# Shaping a nanobody against phosphoserine phosphatase 1

A tryptophan on a helix is the landmark of this site on phosphoserine phosphatase 1 from Mycobacteriales. The site also includes two tyrosines, several arginines and a proline-rich loop.

Target sequence: MPETPSPDSTSNHVTVALVRHGETDWNLEGRLQGSSDIPLNDEGRRQARDAGITLSAGSWNVLVSSPLVRAAETADIIGHVVGLTRSAAHDDLVERRFGHAEGLTGYEAWAYWPDGRYPGGESRADLAERGRRRLDLLAEDHRGRSVIAVAHGGVIRAILETIIGHPPPRISNAGISVVETDGTGWTVRTIDSVPVRRRRF

Starting nanobody (VHH): EVQLVESGGGLVQTGDSLRLSCAASGSTLYSDDPAWFRQAPGKQRELVARVLGYDKTDYADFAKVRFTISRDTAKQTVYLQMSSLRPEDTAVYYCAVMDEGSPYWGQGTQVTVSS

This is the structural model for those sequences.
Amino acid sequence: MPETPSPDSTSNHVTVALVRHGETDWNLEGRLQGSSDIPLNDEGRRQARDAGITLSAGSWNVLVSSPLVRAAETADIIGHVVGLTRSAAHDDLVERRFGHAEGLTGYEAWAYWPDGRYPGGESRADLAERGRRRLDLLAEDHRGRSVIAVAHGGVIRAILETIIGHPPPRISNAGISVVETDGTGWTVRTIDSVPVRRRRF
Amino acid sequence: EVQLVESGGGLVQTGDSLRLSCAASGSTLYSDDPAWFRQAPGKQRELVARVLGYDKTDYADFAKVRFTISRDTAKQTVYLQMSSLRPEDTAVYYCAVMDEGSPYWGQGTQVTVSS
């Protein structure tokens, strides 16, 4: 008589930790980064190590990232701490494109485009679509496993919004948000555990 | 949907003080960097003051002596205290937040300074 494990023990459960990259000098300067390939600064590298220490309290199987250097380097630092090698870079995880506004500070961009519609930029709807598609593919490709995916504030918030139905709070550099699925839908377990408005008020 | 609501505008005289308020309405506020902007007739919208993080402020040159941005964390409200008002301060004043390259704007409140 063959004995088959329960599907619930092995089959469709996936956990994904969505991690925002560490700080860059453009974060400090308030400059829109988008697809510009700005590297981590020293604080960003320290934040990535701390995120790795936090994640090492859990069990993780897979490490992936956006191909942009700030995300890839954050992922490699985390990987060194948790004992994983980054196995893929996914273009769908890159930050929202800001087009002509890339490199401008927020208030410079506001002067030119007060409604946030930047020439050559990406709509929020398109950002959410590609981010959610990547999240679903990660679940399909890594059934029964736990994934660390390092990306960017905009795309992570867009993904979370597709699950919770409203805009989530801002996520700190190297901040960790955990989502999970049993194959029937996504649940958000944590969003950057920082109290609402701590950084604004 | 995040909505920002300004209040406290009105008609005042040269030399008067005025306090503008900005509060989020709806279920959640999603901004790290609140700011005040203004737009005078025939001019582009310009920064007045902003909060960067939790303890740093940044002011336009015309504002640094006479205007103060502040916050009340209990009320989730940001203020612009304006003193020694001048006719050239006449403008629509907007509360704004910049969140990962997405600006959110209030409706604006009119400030008119008569001589």
């Amino acid at each position: 008589m063959p004995e088959t494990p329960s599907p619930d023990s092995t089959s469709n459960h996936v956990t994904v930790a969505l991690v925002r990259h560490g700080e860059t000098d453009w974060n400090l300067e308030g400059r829109l980064q988008g697809s510009s390939d700005i590297p981590l600064n020293d604080e960003g590298r320290r934040q990535a190590r701390d995120a790795g220490i936090t994640l090492s309290a859990g069990s993780w199987n897979v490490l992936v990232s956006s191909p942009l250097v700030r995300a890839a380097e954050t992922a490699d630092i985390i990987g060194h701490v948790v004992g994983l090698t980054r196995s893929a870079a996914h273009d769908d995880l890159v930050e929202r494109r800001f087009g002509h506004a890339e490199g401008l500070t927020g208030y410079e961009a506001w002067a030119y485009w007060p409604d946030g519609r930047y020439p050559g930029g990406e709509s929020r709807a398109d950002l959410a679509e590609r981010g959610r598609r990547r999240l679903d593919l990660l679940a399909e490709d890594h059934r029964g496993r736990s994934v660390i995916a390092v990306a960017h504030g905009g795309v992570i918030r867009a993904i979370l919004e597709t699950i919770i139905g409203h805009p989530p709070p801002r996520i700190s550099n190297a901040g960790i948000s955990v989502v999970e699925t049993d194959g029937t839908g996504w649940t958000v377990r944590t969003i950057d555990s920082v109290p609402v408005r701590r950084r604004r008020f | 949907e995040v909505q920002l609501v300004e209040s406290g505008g009105g008609l005042v005289q040269t030399g008067d003080s005025l306090r503008l308020s900005c509060a989020a309405s709806g279920s959640t506020l999603y901004s790290d960097d609140p700011a005040w902007f203004r737009q005078a007739p025939g001019k582009q919208r310009e920064l007045v003051a902003r909060v960067l993080g939790y303890d740093k402020t940044d002011y336009a040159d015309f504002a640094k002596v006479r205007f103060t941005i502040s916050r009340d964390t209990a009320k989730q409200t940001v203020y612009l205290q304006m003193s020694s008002l001048r006719p050239e301060d006449t403008a629509v004043y907007y509360c704004a937040v910049m969140d990962e390259g997405s600006p959110y704007w209030g409706q604006g409140t009119q400030v008119t300074v008569s001589s």

All structures and effects here come from computation, and none was measured experimentally. Numbering runs sequentially along each chain, without an antibody scheme. Each design is made from the best one so far, the incumbent. Mutations are always in the binder, and target residues are labelled as such.

## L52W+M98D

L52 lies in CDR2 and M98 in CDR3, but the starting nanobody cannot be placed reliably enough to assign them contacts. The predicted effect is strongly positive, and this design becomes the incumbent. W52 lies against target L28, E29 and G30, while D98 meets target W110. The broad indole may supply an anchor, though neither mutation can be credited alone.

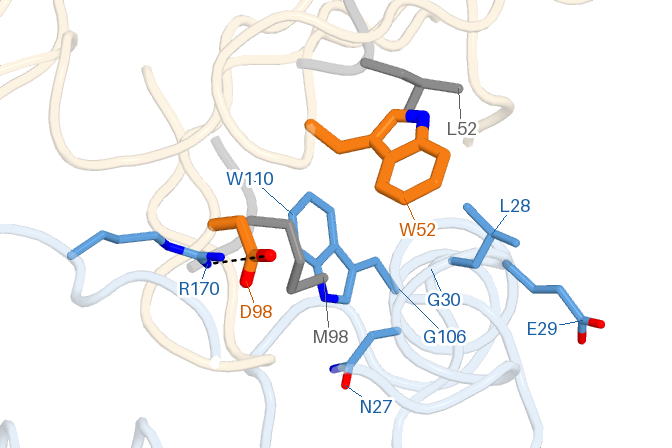
L52W+M98D near target L28, E29, G30 and W110, with old side chains gray, new ones orange and target residues blue. The close-ups each come from a single predicted structure, whose polar contacts are dashed; the text counts only contacts that most of the models share.

## S31W+R50D

S31 in CDR1 grazes target R170, and R50 in CDR2 rests on target Y107. The pair is predicted to be tolerated, without displacing the incumbent. W31 finds no stable partner, D50 still meets target Y107, and binder Q44 gains a hydrogen bond to the backbone of target A111. Charge at position 50 may matter little.

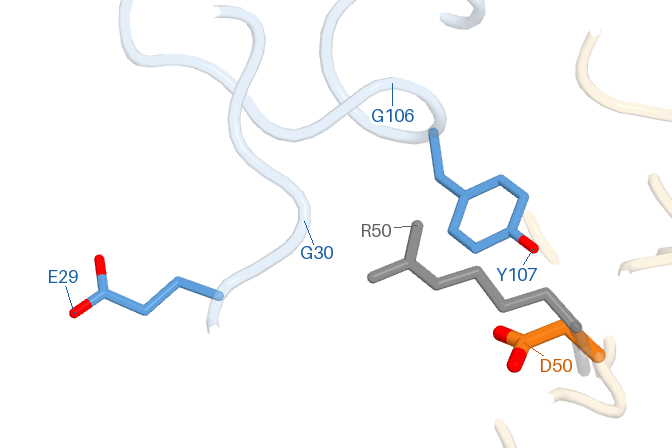
R50D with target E29, G30, G106 and Y107.

## G53Y

G53 in CDR2 makes no lasting contact with the target. Tyrosine is predicted to be advantageous and is carried forward. Its ring reaches target L28, plausibly extending the nonpolar patch beside binder W52. Elsewhere, binder A96 meets target W110, while binder E100 loses its salt bridge to target R157.

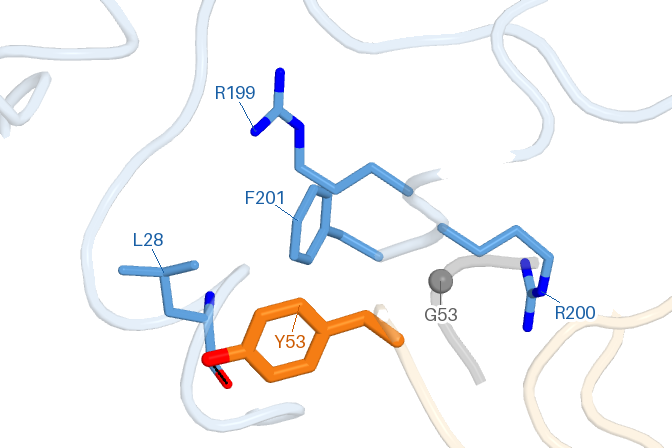
G53Y with target L28, R199, R200 and F201.

## D32N

D32 in CDR1 has no consistent partner at this stage. The predicted effect is neutral, so the incumbent stands. N32 brushes target R157, and binder S31 gains hydrogen bonds to target R157 and P168. Lost packing on target Y107 and W110 may offset those gains.

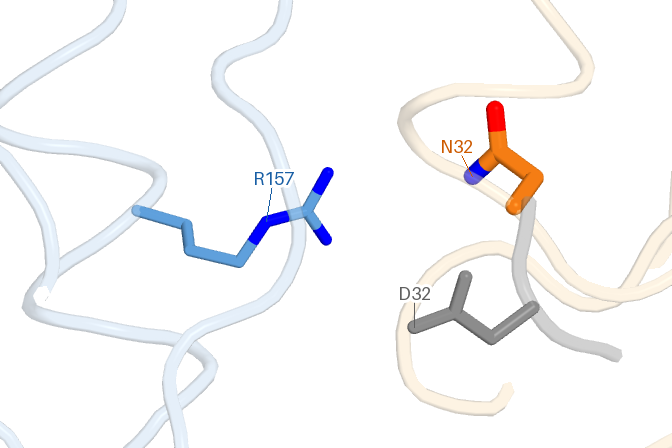
D32N near target R157, with the old binder laid onto the new pose.

## Y54H+P103H

Y54 in CDR2 lacks a steady contact, whereas P103 in CDR3 sits against target W110 and G116. Together the mutations are predicted to be damaging, and both are dropped. H103 hydrogen-bonds to target W110 and Y118, but binder D99 loses its salt bridge to target R124. Removing the proline may loosen CDR3, although its share cannot be separated from that of Y54H.

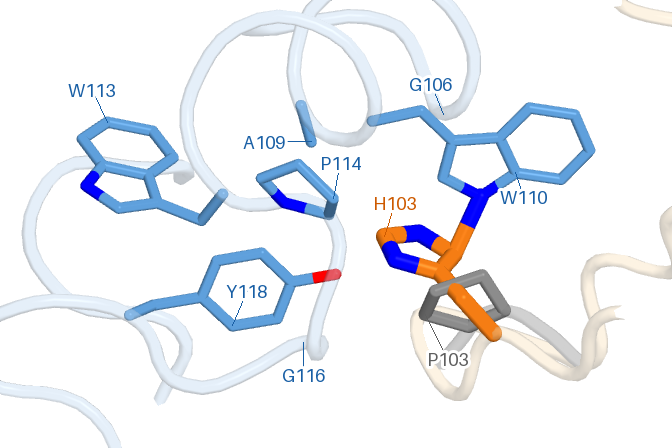
P103H with target W110, P114, G116 and Y118.

## D98Y

D98 packs against target W110, and its backbone hydrogen-bonds to target R170. The predicted effect is strongly negative, and aspartate stays. The variant has no reliable binding pose, so excess bulk and lost charge are only possible explanations.

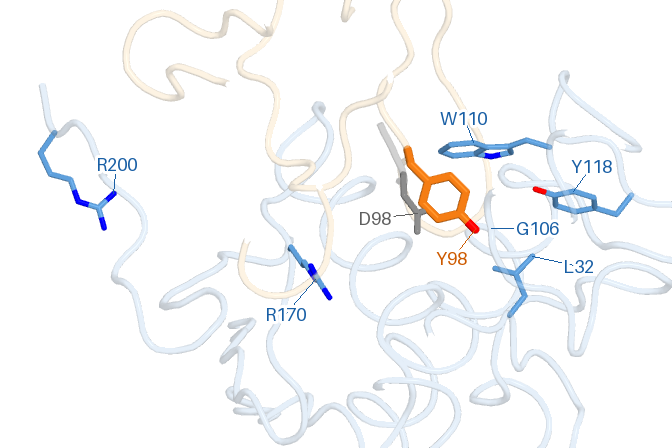
D98Y with target W110, Y118 and R170.

## P34Y

P34 in CDR1 only skims target Y107. Tyrosine is predicted to be tolerated but is not adopted. It touches target Y107 just as lightly, so the larger ring apparently adds little, and binder Y53 slips off target L28.

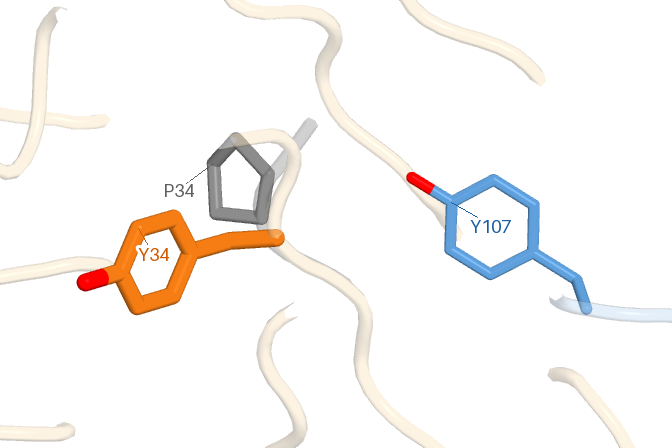
P34Y beside target Y107.

## E100D

E100 in CDR3 lies against target G153, G154 and R157, close to the like charge of target E95. Shortening it has a positive predicted effect, giving a new incumbent. D100 forms salt bridges with target R124 and R157, and its backbone hydrogen-bonds to target R96. One methylene less probably moves the carboxylate away from repulsion and toward the arginines.

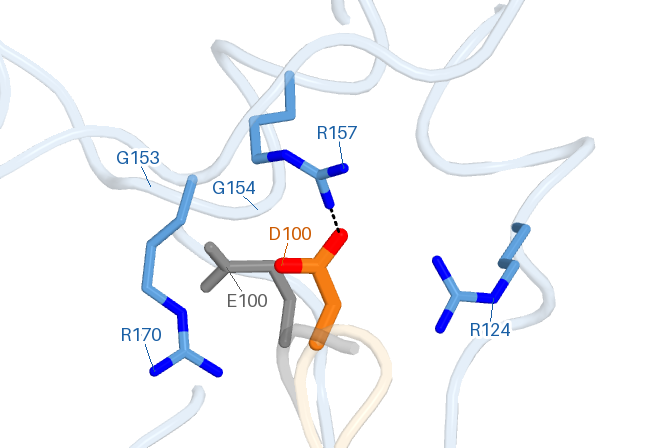
E100D with target R124, G153, G154 and R157.

## D98M+S102Y

D98 now pairs with target R170 as well as touching target W110, and S102 in CDR3 hydrogen-bonds to target R96. This design is predicted to be severely damaging and is discarded. M98 contacts target G106 and W110, and Y102 leans on target R124, but both original polar links disappear, as does the bridge from binder D100 to target R124. Added packing seems a poor substitute.

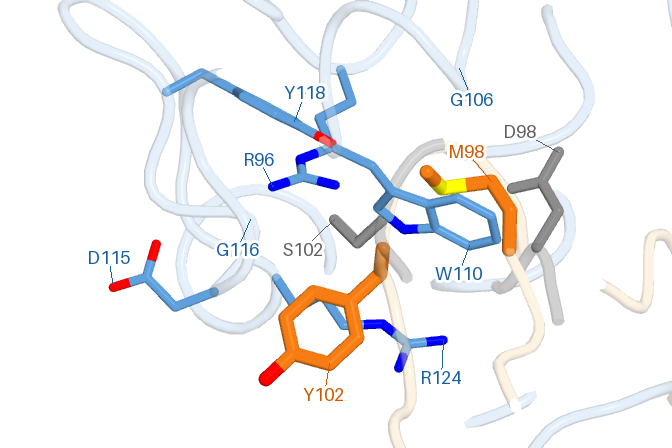
D98M+S102Y with target R96, G106, W110 and R124.

## S102G

Here S102, the hydrogen-bond partner of target R96, changes alone. The predicted effect is strongly negative, so serine remains. G102 makes only glancing contacts, and binder D100 loses its bridge to target R124. The hydroxyl probably helps position the loop, which glycine would also make more flexible.

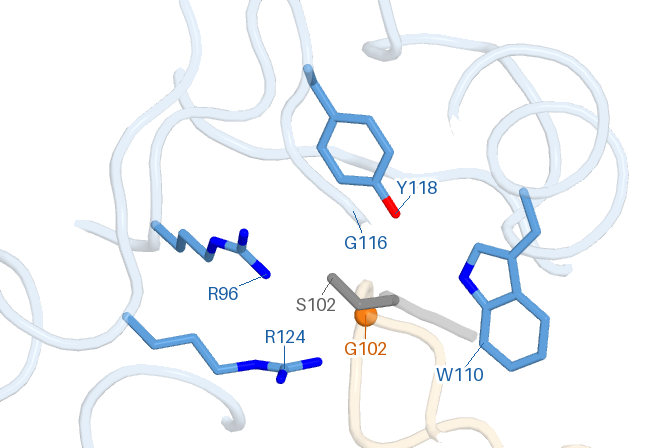
S102G with target R96, W110, Y118 and R124.

## G101Y

The backbone of G101 in CDR3 hydrogen-bonds to target W110 and Y118. Tyrosine is predicted to be highly damaging, leaving the incumbent in place. Y101 reaches target L32 and F98 and keeps the bond to target Y118, but the bond to target W110 goes, along with the bridge from binder D100 to target R124. Accommodating the ring likely distorts the turn.

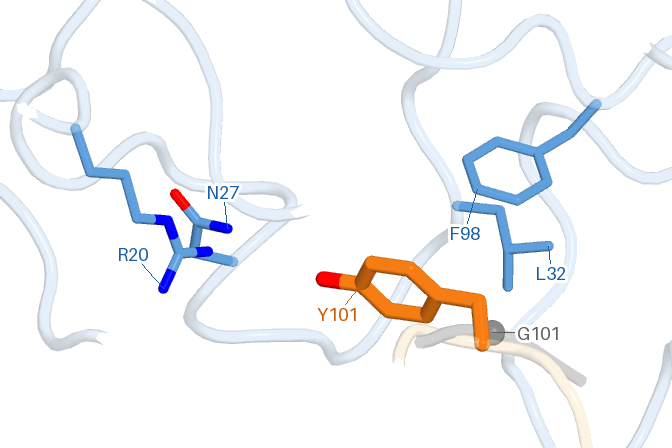
G101Y with target R20, N27, L32 and F98.

## D98I

A branched hydrocarbon replaces the aspartate that contacts target W110 and R170. The predicted effect is strongly negative, and the mutation is rejected. I98 still meets target W110 but cannot form the salt bridge, and binder G101 loses its bond to that tryptophan. Together with the tyrosine and methionine designs, this suggests that position 98 needs a small, acidic side chain.

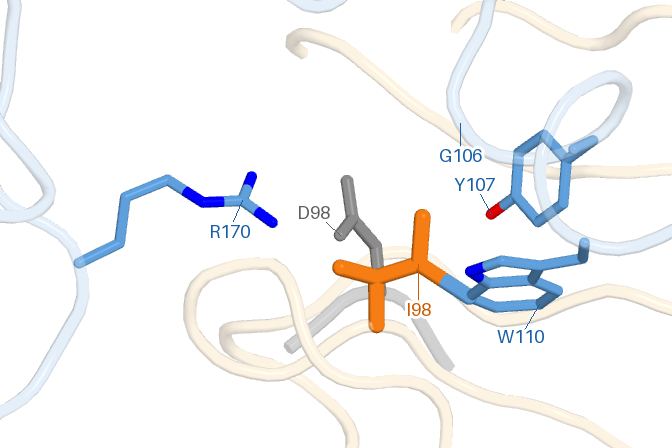
D98I with target G106, Y107, W110 and R170.

## R50G

R50 lays its long side chain against target Y107. Removing it is predicted to be advantageous, and this design takes over as incumbent. G50 hardly touches target Y107, but the backbones of binder P34 and V51 now hydrogen-bond to it, and binder framework residue F37 meets target A111. Since aspartate brought no gain in the earlier pair, the benefit probably comes from making room for the tyrosine.

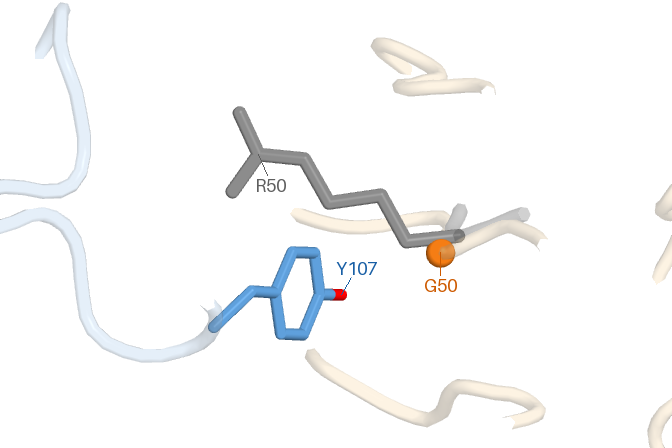
R50G beside target Y107.

## D99Q

D99 in CDR3 engages target R124 through packing, a backbone hydrogen bond and a salt bridge. Glutamine is predicted to be tolerated, though the incumbent keeps aspartate. Q99 merely brushes target R96, R124 and P167, while binder D100 gains contact with target G154. This charge appears dispensable, perhaps because two acidic neighbours remain.

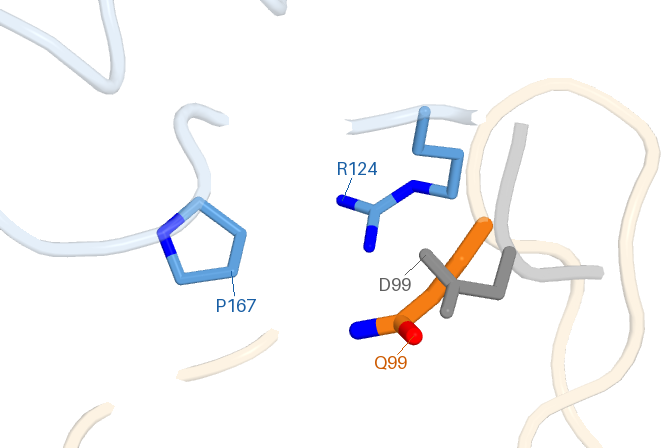
D99Q with target R124 and P167.

## L29N

L29 in CDR1 makes marginal contact with target R157. The predicted effect is negligible, and leucine is retained. N29 has no steady partner, consistent with a position that contributes little to the interface.

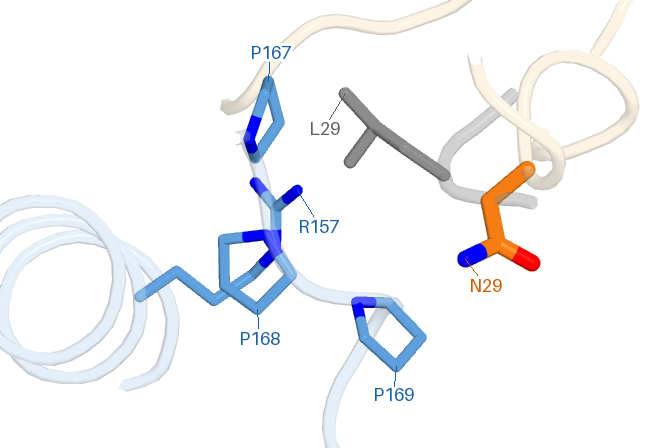
L29N with target R157, P167, P168 and P169.

## A96Y

A96, at the base of CDR3, sets its methyl group against target W110. The mutation is predicted to be very damaging and is not kept. No dependable pose emerges, possibly because a tyrosine ring cannot fit where the target tryptophan sits.

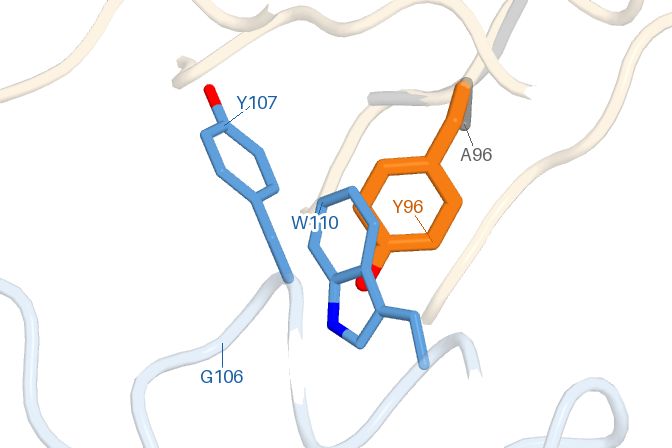
A96Y near target G106, Y107 and W110, with the variant laid onto the earlier design's pose.

## D33H

D33 in CDR1 forms a salt bridge with target R170. With histidine the predicted effect is neutral, and the incumbent holds. H33 packs against that arginine instead. New links from binder Y53 to target R20 and binder D99 to target R157 may balance the lost bridge and the retreat of binder W52 from target L28 and E29.

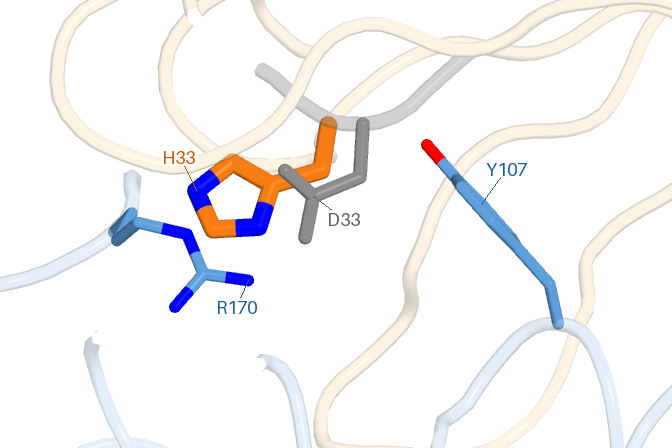
D33H with target Y107 and R170.

## S31V

In the incumbent, S31 has no persistent target contact. Valine has a positive predicted effect and is kept. V31 also lacks a partner, but binder T28 now meets target H166, and binder Y30 packs on target P167 and hydrogen-bonds to its backbone. The mutated residue's own contacts do not explain the gain. Its β-branching may bias the shape of CDR1 in a way that tryptophan, tried earlier in a pair, does not.

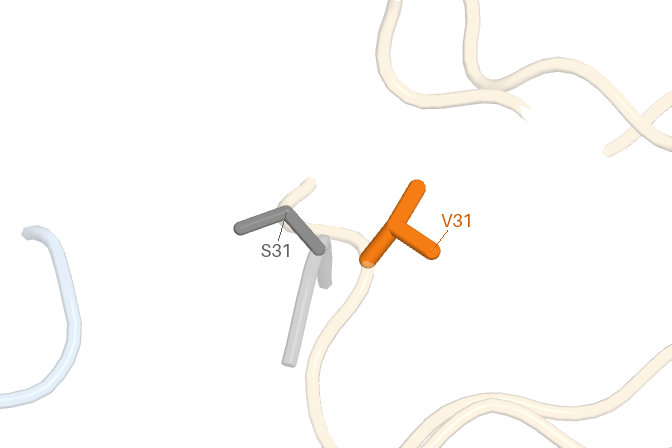
S31V, with no target residue close enough to be drawn.

## What this target wants

The best design overall is S31V+R50G+L52W+G53Y+M98D+E100D. Its predicted advantage over the start is large, and its interface is modelled with confidence.

Final sequence: EVQLVESGGGLVQTGDSLRLSCAASGSTLYVDDPAWFRQAPGKQRELVAGVWYYDKTDYADFAKVRFTISRDTAKQTVYLQMSSLRPEDTAVYYCAVDDDGSPYWGQGTQVTVSS

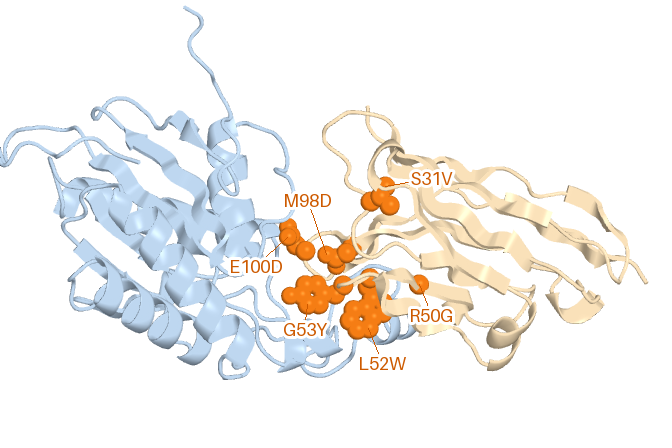
The whole final complex, with the target pale blue, the binder pale orange and side chains that differ from the start as orange spheres.

The predictions favor a compact, acidic CDR3 facing the target's arginines, with binder D98 paired to target R170 and binder D100 to target R157. The charge of binder D99 matters less. Beside these they favor glycine at binder position 101, whose backbone bonds to target W110 and Y118, serine at 102 for target R96, and probably proline at 103.

The target's aromatic residues appear to need room: alanine at binder position 96 suits target W110, and glycine at 50 lets target Y107 reach the binder's backbone. Large rings are favored in CDR2, where binder Y53 and W52 (the latter introduced only in a pair) cover the patch around target L28. In CDR1, valine at 31 seems to help indirectly, with binder Y30 lying along target P167 to P169.

The changes to avoid, on these predictions, are bulk at binder positions 96 and 101, hydrophobic or aromatic replacements at 98, and loss of the serine at 102. In these models, extra packing in CDR3 does not make up for disrupting its polar network.